# Fitting a minibinder to a Demequina antitoxin

The target is a prevent-host-death family antitoxin from a type II toxin-antitoxin system in Demequina, possibly just one domain of it.

Target sequence: MTATSDYPSMADARASLAAVLDAAAAGGAVTIGRRGRPASAVVGAEQLRAFLARSVPSRAQVLVEDDGFVLLLEGSPFVSEGETLDDAVTEMILALREYAEDWVDHLHAASNHEQSWGLVNLVRLSDDGQLAGWLTA

Starting binder, 85 residues: QERREYFSERLEELIEELRELLEEAEEAGDEDAEEVELLLEALEAFYEFMVGDDDDDDDEFFDDFFEEFFERYMRIYQRLLRRFR

Predicted structure:
């Protein structure tokens, strides 16, 4: 059985935008249909972020060197360095944001980057403090 | 396209150099062997990000991001190599 959208069209959603946002804020996933295209869902941003933070572990590893720190995310290409751990974390966040921008812009179309959806959206939904917490948890 | 091939060849060379360094560190019982192993695993993941194992993607998806990350790995590798001299 095919589920129908809560708002079957863009016009329906536009006419009721406040209600869409209110329902998403209350914890519902609100579906909006588009003719001939997959439906979209509107969800609370913090609820999605928190789910992604649990579902996408950073796997961060800290390497302590004589004159600094290296931070790497095990099983991924992300690496950073700094004189302090805070510096290495800051550099890592910048790298993740640069990748997320490239992913949304064009890398999502490459088959070897399709699986980054969770990471990219976690990064885009998080502020720097939330990402720092995610890297150091 | 030629940039991707250039950097992929450079990355393959760096991976091979780290494999040799890991073997030397393990034979010597050097405690830094674990750091070398973590870096090697990260570089292999980076290679997959840059090249992939899918068919025939053109390298039109090659970005300055990959070149920047290669330079980060080179800095870390050069520093590590100095510790082993």
């Amino acid at each position: 059985m095919t589920a129908t959208s809560d708002y079957p069209s863009m016009a329906d959603a536009r006419a009721s935008l406040a209600a869409v946002l209110d329902a998403a804020a209350a914890g519902g996933a609100v579906t909006i249909g588009r003719r001939g295209r997959p439906a979209s869902a509107v969800v609370g941003a913090e609820q999605l972020r928190a789910f992604l933070a649990r579902s996408v572990p950073s796997r961060a590893q800290v390497l302590v060197e004589d004159d600094g720190f290296v931070l790497l995310l095990e099983g991924s290409p992300f690496v950073s360095e700094g004189e302090t751990l805070d510096d290495a974390v800051t550099e890592m966040i910048l790298a993740l944001r640069e990748y997320a921008e490239d992913w949304v812009d064009h890398l999502h179309a490459a088959s070897n980057h399709e699986q980054s959806w969770g990471l990219v959206n976690l990064v885009r939904l998080s502020d720097d403090g939330q990402l720092a917490g995610w890297l150091t948890a | 396209q030629e940039r991707r091939e250039y950097f992929s060849e450079r990355l393959e060379e760096l991976i091979e150099e780290l494999r040799e360094l890991l073997e030397e560190a393990e034979e010597a019982g050097d405690e830094d062997a674990e750091e070398v192993e973590l870096l090697l695993e990260a570089l292999e993941a980076f290679y997959e990000f840059m090249v992939g194992d899918d068919d025939d993607d053109d390298d039109e998806f090659f970005d300055d991001f990959f070149e920047e990350f290669f330079e980060r790995y080179m800095r870390i590798y050069q520093r590590l190599l100095r510790r082993f001299r």

The binder rests its second and third helices on the target. Its phenylalanines gather around the target's Pro77, Phe78 and Tyr99, while arginines on helix 3 pair with the target's Glu65, Glu81 and Glu91. All structures and effects on binding here are computed, not measured. Each variant is compared with the working design, the best so far.

## Around the target's Pro77

Q: What does F46H do on helix 2?

A: It is predicted to be damaging. Histidine lies against the target's Pro77 just as phenylalanine does, so the contacts alone don't explain the loss. The proline may prefer a less polar ring.

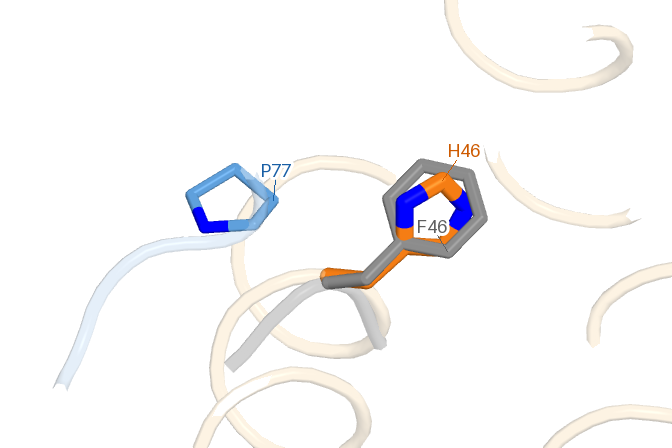
F46H beside target Pro77, with the old side chain gray, the new one orange and target residues blue. Only one of the repeated predictions is pictured each time, with dashes for its possible hydrogen bonds; the text follows the consensus of the predictions, so the two can differ.

Q: How do A42I, D54Q and Y73M fare together?

A: The trio is computed to be unfavorable. Ile42 reaches the target's Glu74, and Gln54 stays peripheral. Met73 keeps the tyrosine's contact with target Val79 but loses its hydrogen bond to the Pro77 backbone. No single swap can be blamed.

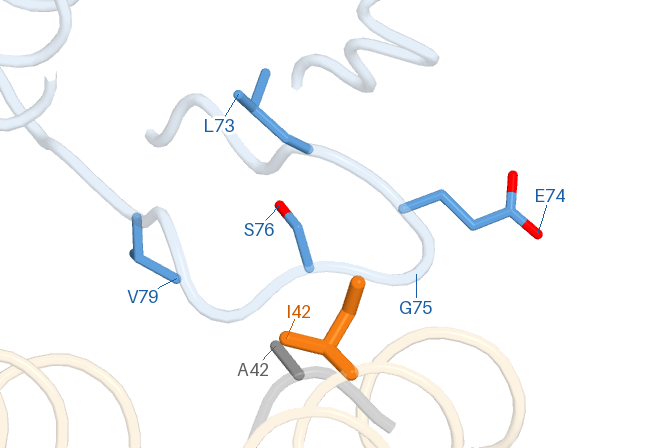
A42I near target Glu74, Ser76 and Val79.

Q: What about F46K, F49M, D57M and F69V?

A: This set is predicted to be severely damaging, leaving no reliable binding arrangement. All three replaced phenylalanines had touched the target's Pro77, while Asp57 had no lasting partner. Stripping so much aromatic surface is a likely cause.

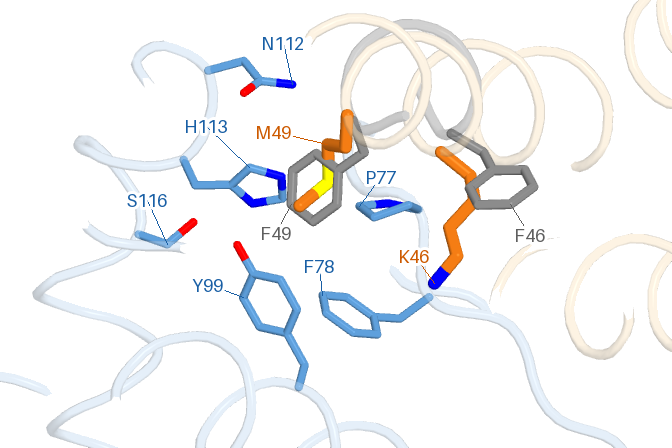
F49M and F46K around target Pro77, Tyr99 and His113.

Q: What happens with Y73F alone?

A: The swap is predicted to be advantageous, and this becomes the working design. Removing the hydroxyl ends the hydrogen bond to the target's Pro77 backbone, and the ring now only grazes Val79. Elsewhere, binder Leu38 gains contact with target Leu63. The gain has no clear explanation, but the hydrogen bond appears dispensable.

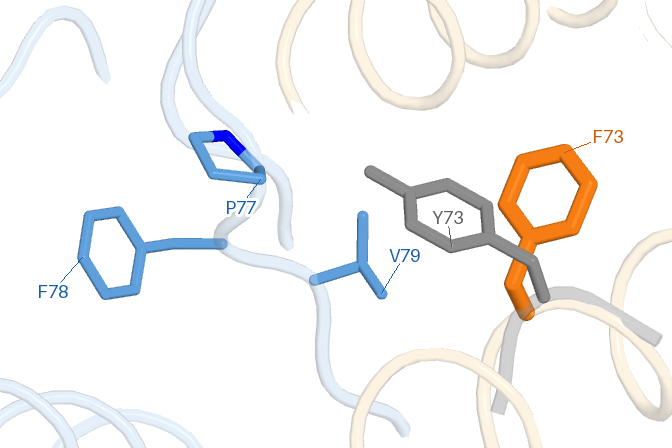
Y73F beside target Pro77, Phe78 and Val79.

## The target's Tyr99 helix and neighboring loops

Q: Where do A45M, D63W, F65L and R72M lead?

A: They are computed to be strongly unfavorable. Met45 and Met72 touch more of the target, but Met72 loses arginine's hydrogen bond to the Val79 backbone. Trp63 gives up aspartate's bond to target His106, and Leu65 no longer reaches target Pro77 or Phe78. These losses may outweigh the added packing.

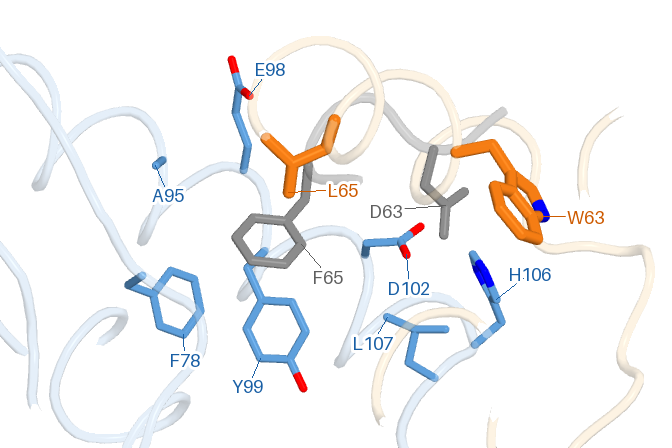
F65L and D63W near target Phe78, Tyr99 and His106.

Q: What comes of E35A, D56F, E60R and D64G?

A: The combination is computed to be favorable and is carried forward. Ala35 still touches the target's Leu63 without placing an acid beside its Glu65. Phe56, replacing an unengaged aspartate, settles against target His106, Ala109 and Ala110. Arg60 forms a salt bridge with target Asp105, and Gly64 removes another acid near target Glu98 and Asp102. Shedding negative charge plausibly suits this acidic surface, though the credit is shared.

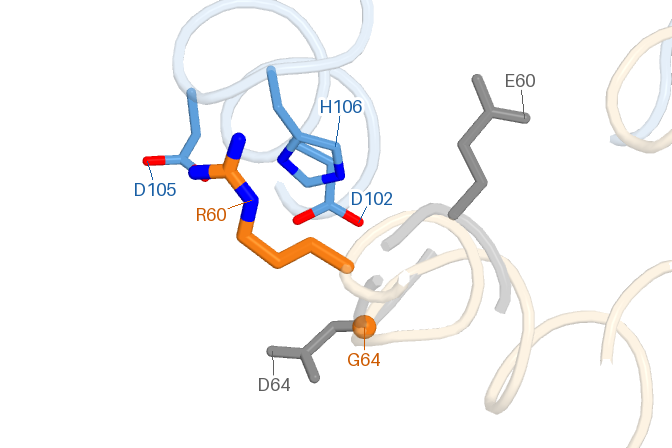
E60R and D64G near target Asp102, Asp105 and His106, with the old binder overlaid on the new pose.

Q: What is the effect of A45Q, F46W and F49N?

A: The predicted effect is heavily damaging, with no dependable placement of the binder. Phe49 had spanned the target's Pro77, Tyr99 and His113, which a small, polar asparagine is unlikely to manage. The larger Gln45 and Trp46 may also crowd the Pro77 loop.

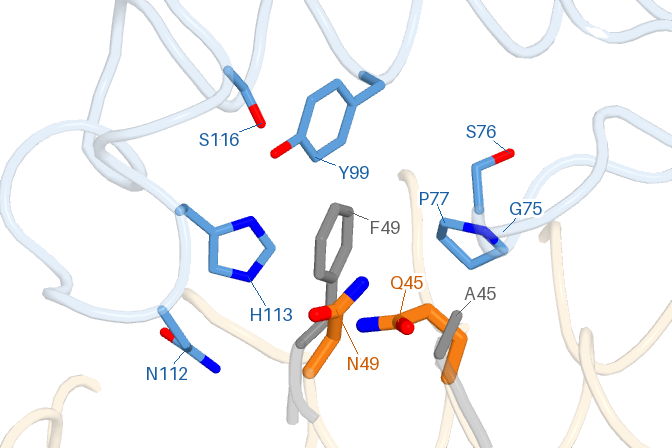
F49N and A45Q near target Pro77, Tyr99 and His113.

Q: Does D53G, in the binder's loop, matter?

A: It is predicted to be tolerated, with essentially no change, and is not adopted. Aspartate only brushes the target's Ser111, and glycine brushes Ser111 and Asn112. This side chain seems to contribute little.

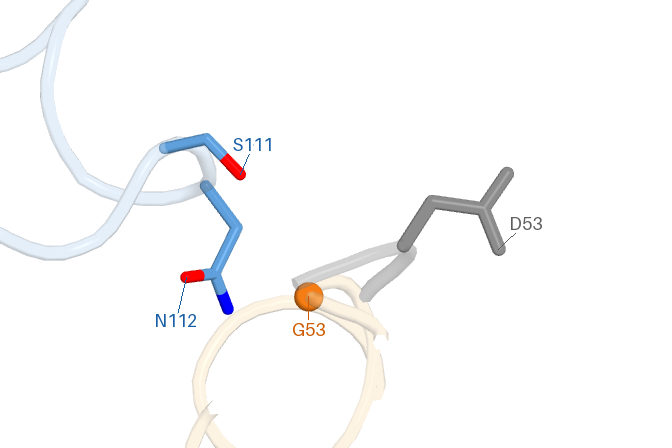
D53G beside target Ser111 and Asn112.

## Helix 2 and the loop that follows it

Q: What does A42G do?

A: Losing this methyl group is computed to be unfavorable. Alanine lightly touches the target's Leu72, Ser76, Pro77 and Val79, whereas glycine stays near only Ser76 and Pro77. Binder Phe65 also slips off target Pro77 and Phe78 as other rings move in. Alanine may act as a spacer, or simply stabilize the helix better.

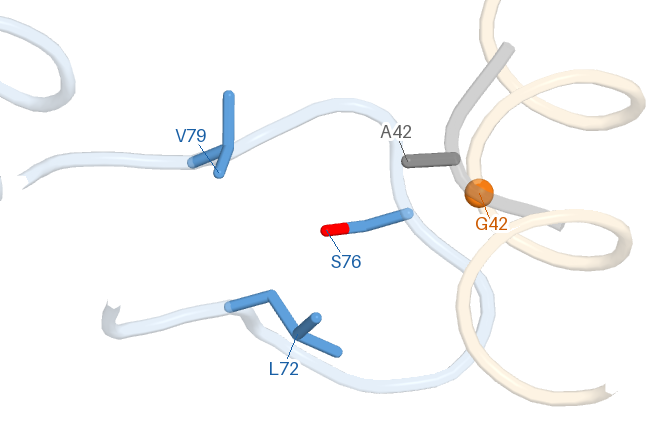
A42G near target Leu72, Ser76 and Val79.

Q: And A42G combined with L39V, R60A and F61G?

A: This variant is predicted to be damaging too. Ala60 loses the salt bridge to the target's Asp105, while positions 39 and 61 make only glancing contact before and after. Since A42G is unfavorable alone, the cost of the others is unclear.

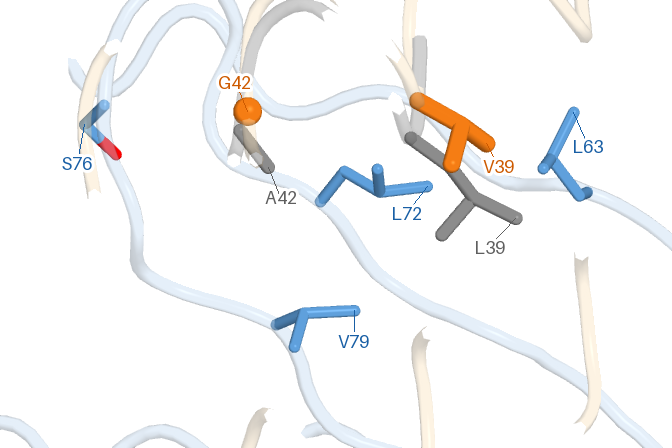
A42G and L39V near target Leu63, Leu72 and Val79.

Q: How do A42M, D54V and F56H work out?

A: They are computed to be unfavorable. Met42 gains packing against the target's Leu72 and Val79, and Val54 just skims its Asn112. His56, however, lets go of target Ala109 and Ala110 and only grazes His106. That small nonpolar patch may suit phenylalanine better.

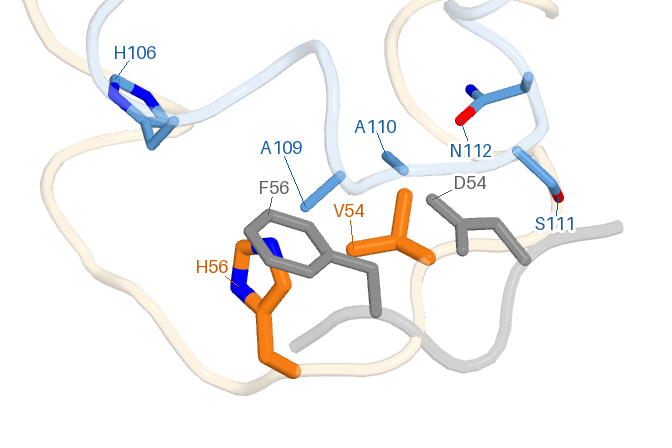
F56H and D54V along target His106, Ala109, Ala110 and Asn112.

Q: What follows from L38F, L39N and R72A?

A: The prediction is severely damaging, and no convincing complex emerges. Leu38 had rested on the target's Gln61 and Leu63, and Arg72 on its Val79 and Glu91. Leu39 had little target contact, but asparagine there could weaken the binder's own helix. The causes cannot be separated.

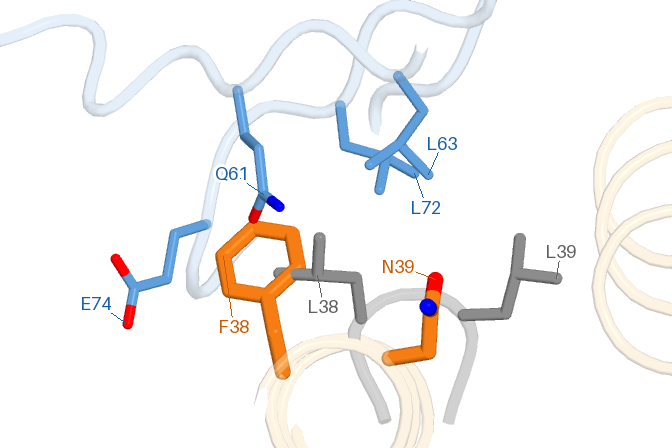
L38F and L39N near target Gln61, Leu63 and Leu72.

## Helix 3 and the target's acidic face

Q: What do A45K, D53Q, R60Y and F65K bring?

A: Together they are computed to be highly unfavorable. Lys65 gains a salt bridge with the target's Asp102 but abandons phenylalanine's packing on Pro77, Phe78 and Tyr99. Tyr60 loses the bridge to target Asp105, Lys45 extends to target Gly75, and Gln53 finds no partner. Positive charge apparently does not make up for lost aromatic packing.

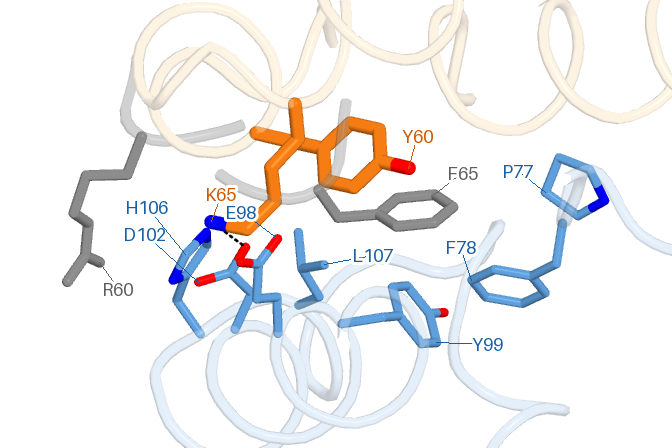
F65K and R60Y near target Phe78, Tyr99 and Asp102.

Q: How does the binder respond to E68R, F69R and R72I?

A: These swaps are predicted to be advantageous and join the working design. Arg68 replaces an acid near the target's Glu98 with a salt bridge. Arg69 trades phenylalanine's packing on target Pro77 and Val79 for a hydrogen bond to the Val79 backbone, a salt bridge with Glu91 and contact with Ala95. Ile72 covers target Val79, Ser80 and Glu81. In effect, Arg69 inherits the polar role Arg72 had in the starting design, which may free position 72 to be hydrophobic.

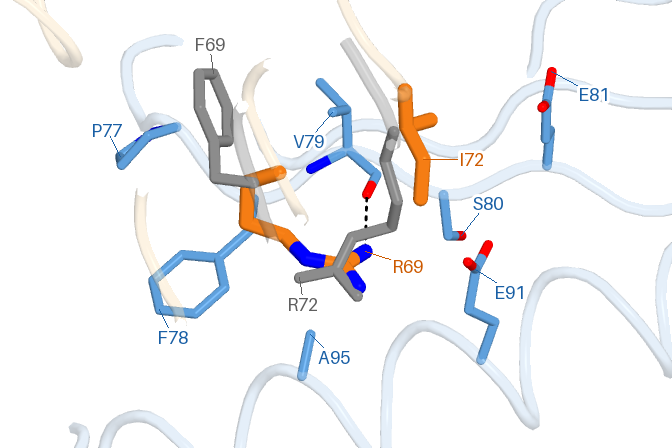
R72I and F69R near target Val79, Glu81 and Glu91.

Q: What does D63T change?

A: It is computed to be unfavorable. Threonine hydrogen-bonds to the target's Asp102, where aspartate had no lasting contact. Yet binder Arg60 loses its bridge to target Asp105, and binder Phe56 leaves target His106 and Leu107. The new bond seems to come at the expense of its neighbors.

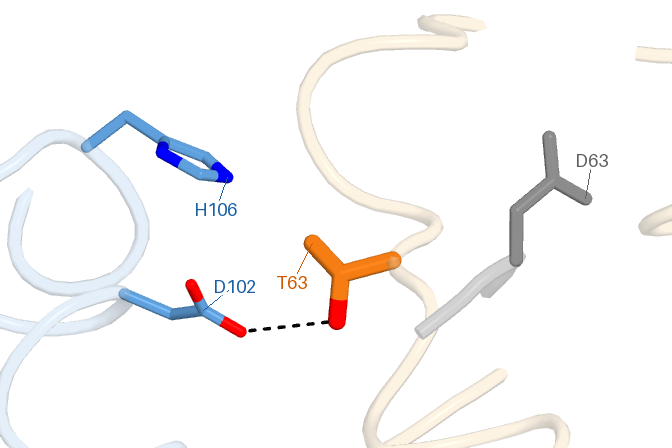
D63T near target Asp102 and His106, with the old binder overlaid on the new pose.

## Across both binder helices

Q: What about L38A, A45N, F49L and F61L?

A: The set is predicted to be damaging. Asn45 adds a hydrogen bond to the target's Gly75 backbone, but Ala38 largely withdraws from its Gln61, Leu72 and Glu74. Neither Leu49 nor Leu61 reaches target Tyr99 as the phenylalanines did. Thinner hydrophobic coverage is a plausible cause.

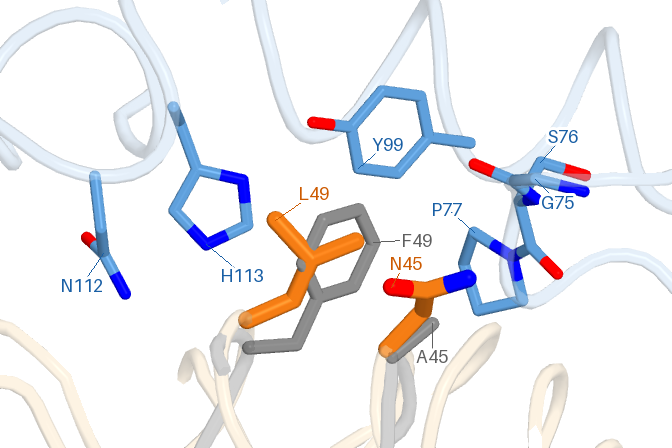
F49L and A45N near target Gly75, Pro77 and Tyr99.

Q: How do A45L, F46H, G64H and R69Y fare?

A: The computed result is strongly unfavorable. His46 hydrogen-bonds to the target's Pro77 backbone and His64 to its Asp102, while Leu45 spreads over its Gly75, Ser76 and Pro77. Tyr69, though, loses arginine's bonds to target Val79 and Glu91. That loss may add to the penalty F46H showed earlier.

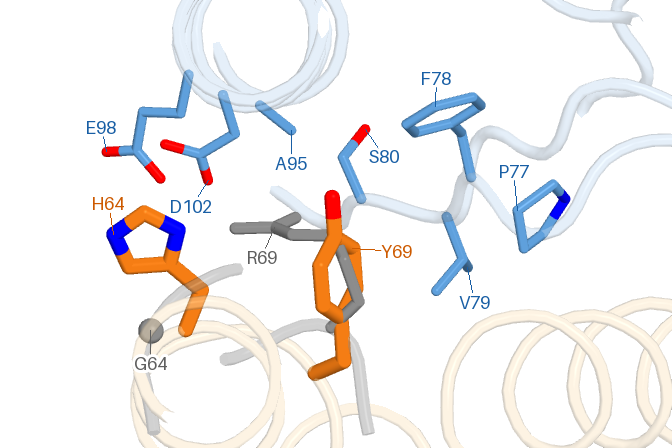
R69Y and G64H near target Val79, Ala95 and Asp102.

## What this target wants

The best design combines Y73F; E35A, D56F, E60R and D64G; and E68R, F69R and R72I. Its predicted binding is far better than the starting design's, with a confidently modelled interface.

Final sequence: QERREYFSERLEELIEELRELLEEAEEAGDEDAEAVELLLEALEAFYEFMVGDDDFDDDRFFDGFFERRFEIFMRIYQRLLRRFR

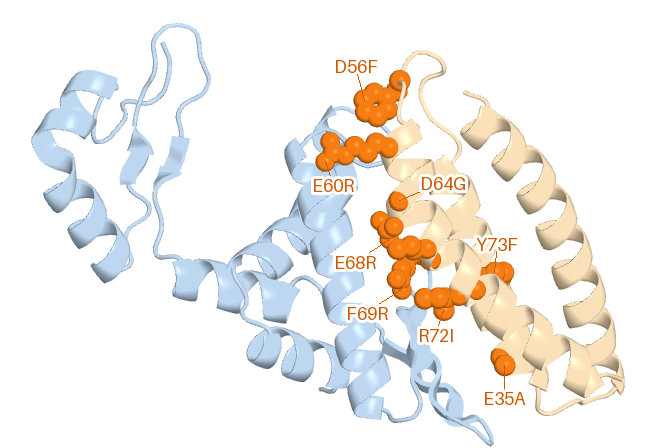
The final complex, with the target pale blue, the binder pale orange and changed side chains as orange spheres.

The predictions favor an aromatic center. Binder Phe46 and Phe49 cover the target's Pro77, binder Phe49, Phe61 and Phe65 surround its Tyr99, and binder Phe56 lies along its His106 loop. Nonpolar side chains flank them, with binder Leu38 on target Leu72 and binder Ile72 on target Val79. At binder position 73, phenylalanine is preferred to tyrosine.

Around that center, the predictions favor arginines facing the target's acids: Arg60 with Asp105, Arg68 with Glu98, Arg69 with Glu91, and Arg75 and Arg79 with Glu81. Most of these preferences rest on grouped swaps or modelled contacts rather than isolated changes.

They disfavor histidine at binder position 46, glycine at 42 and threonine at 63. Alanine looks safest at 42 and 45, although larger residues appear only in combinations. Above all, they argue against giving up aromatic packing or an existing salt bridge for a new polar contact unless another side chain takes over the job.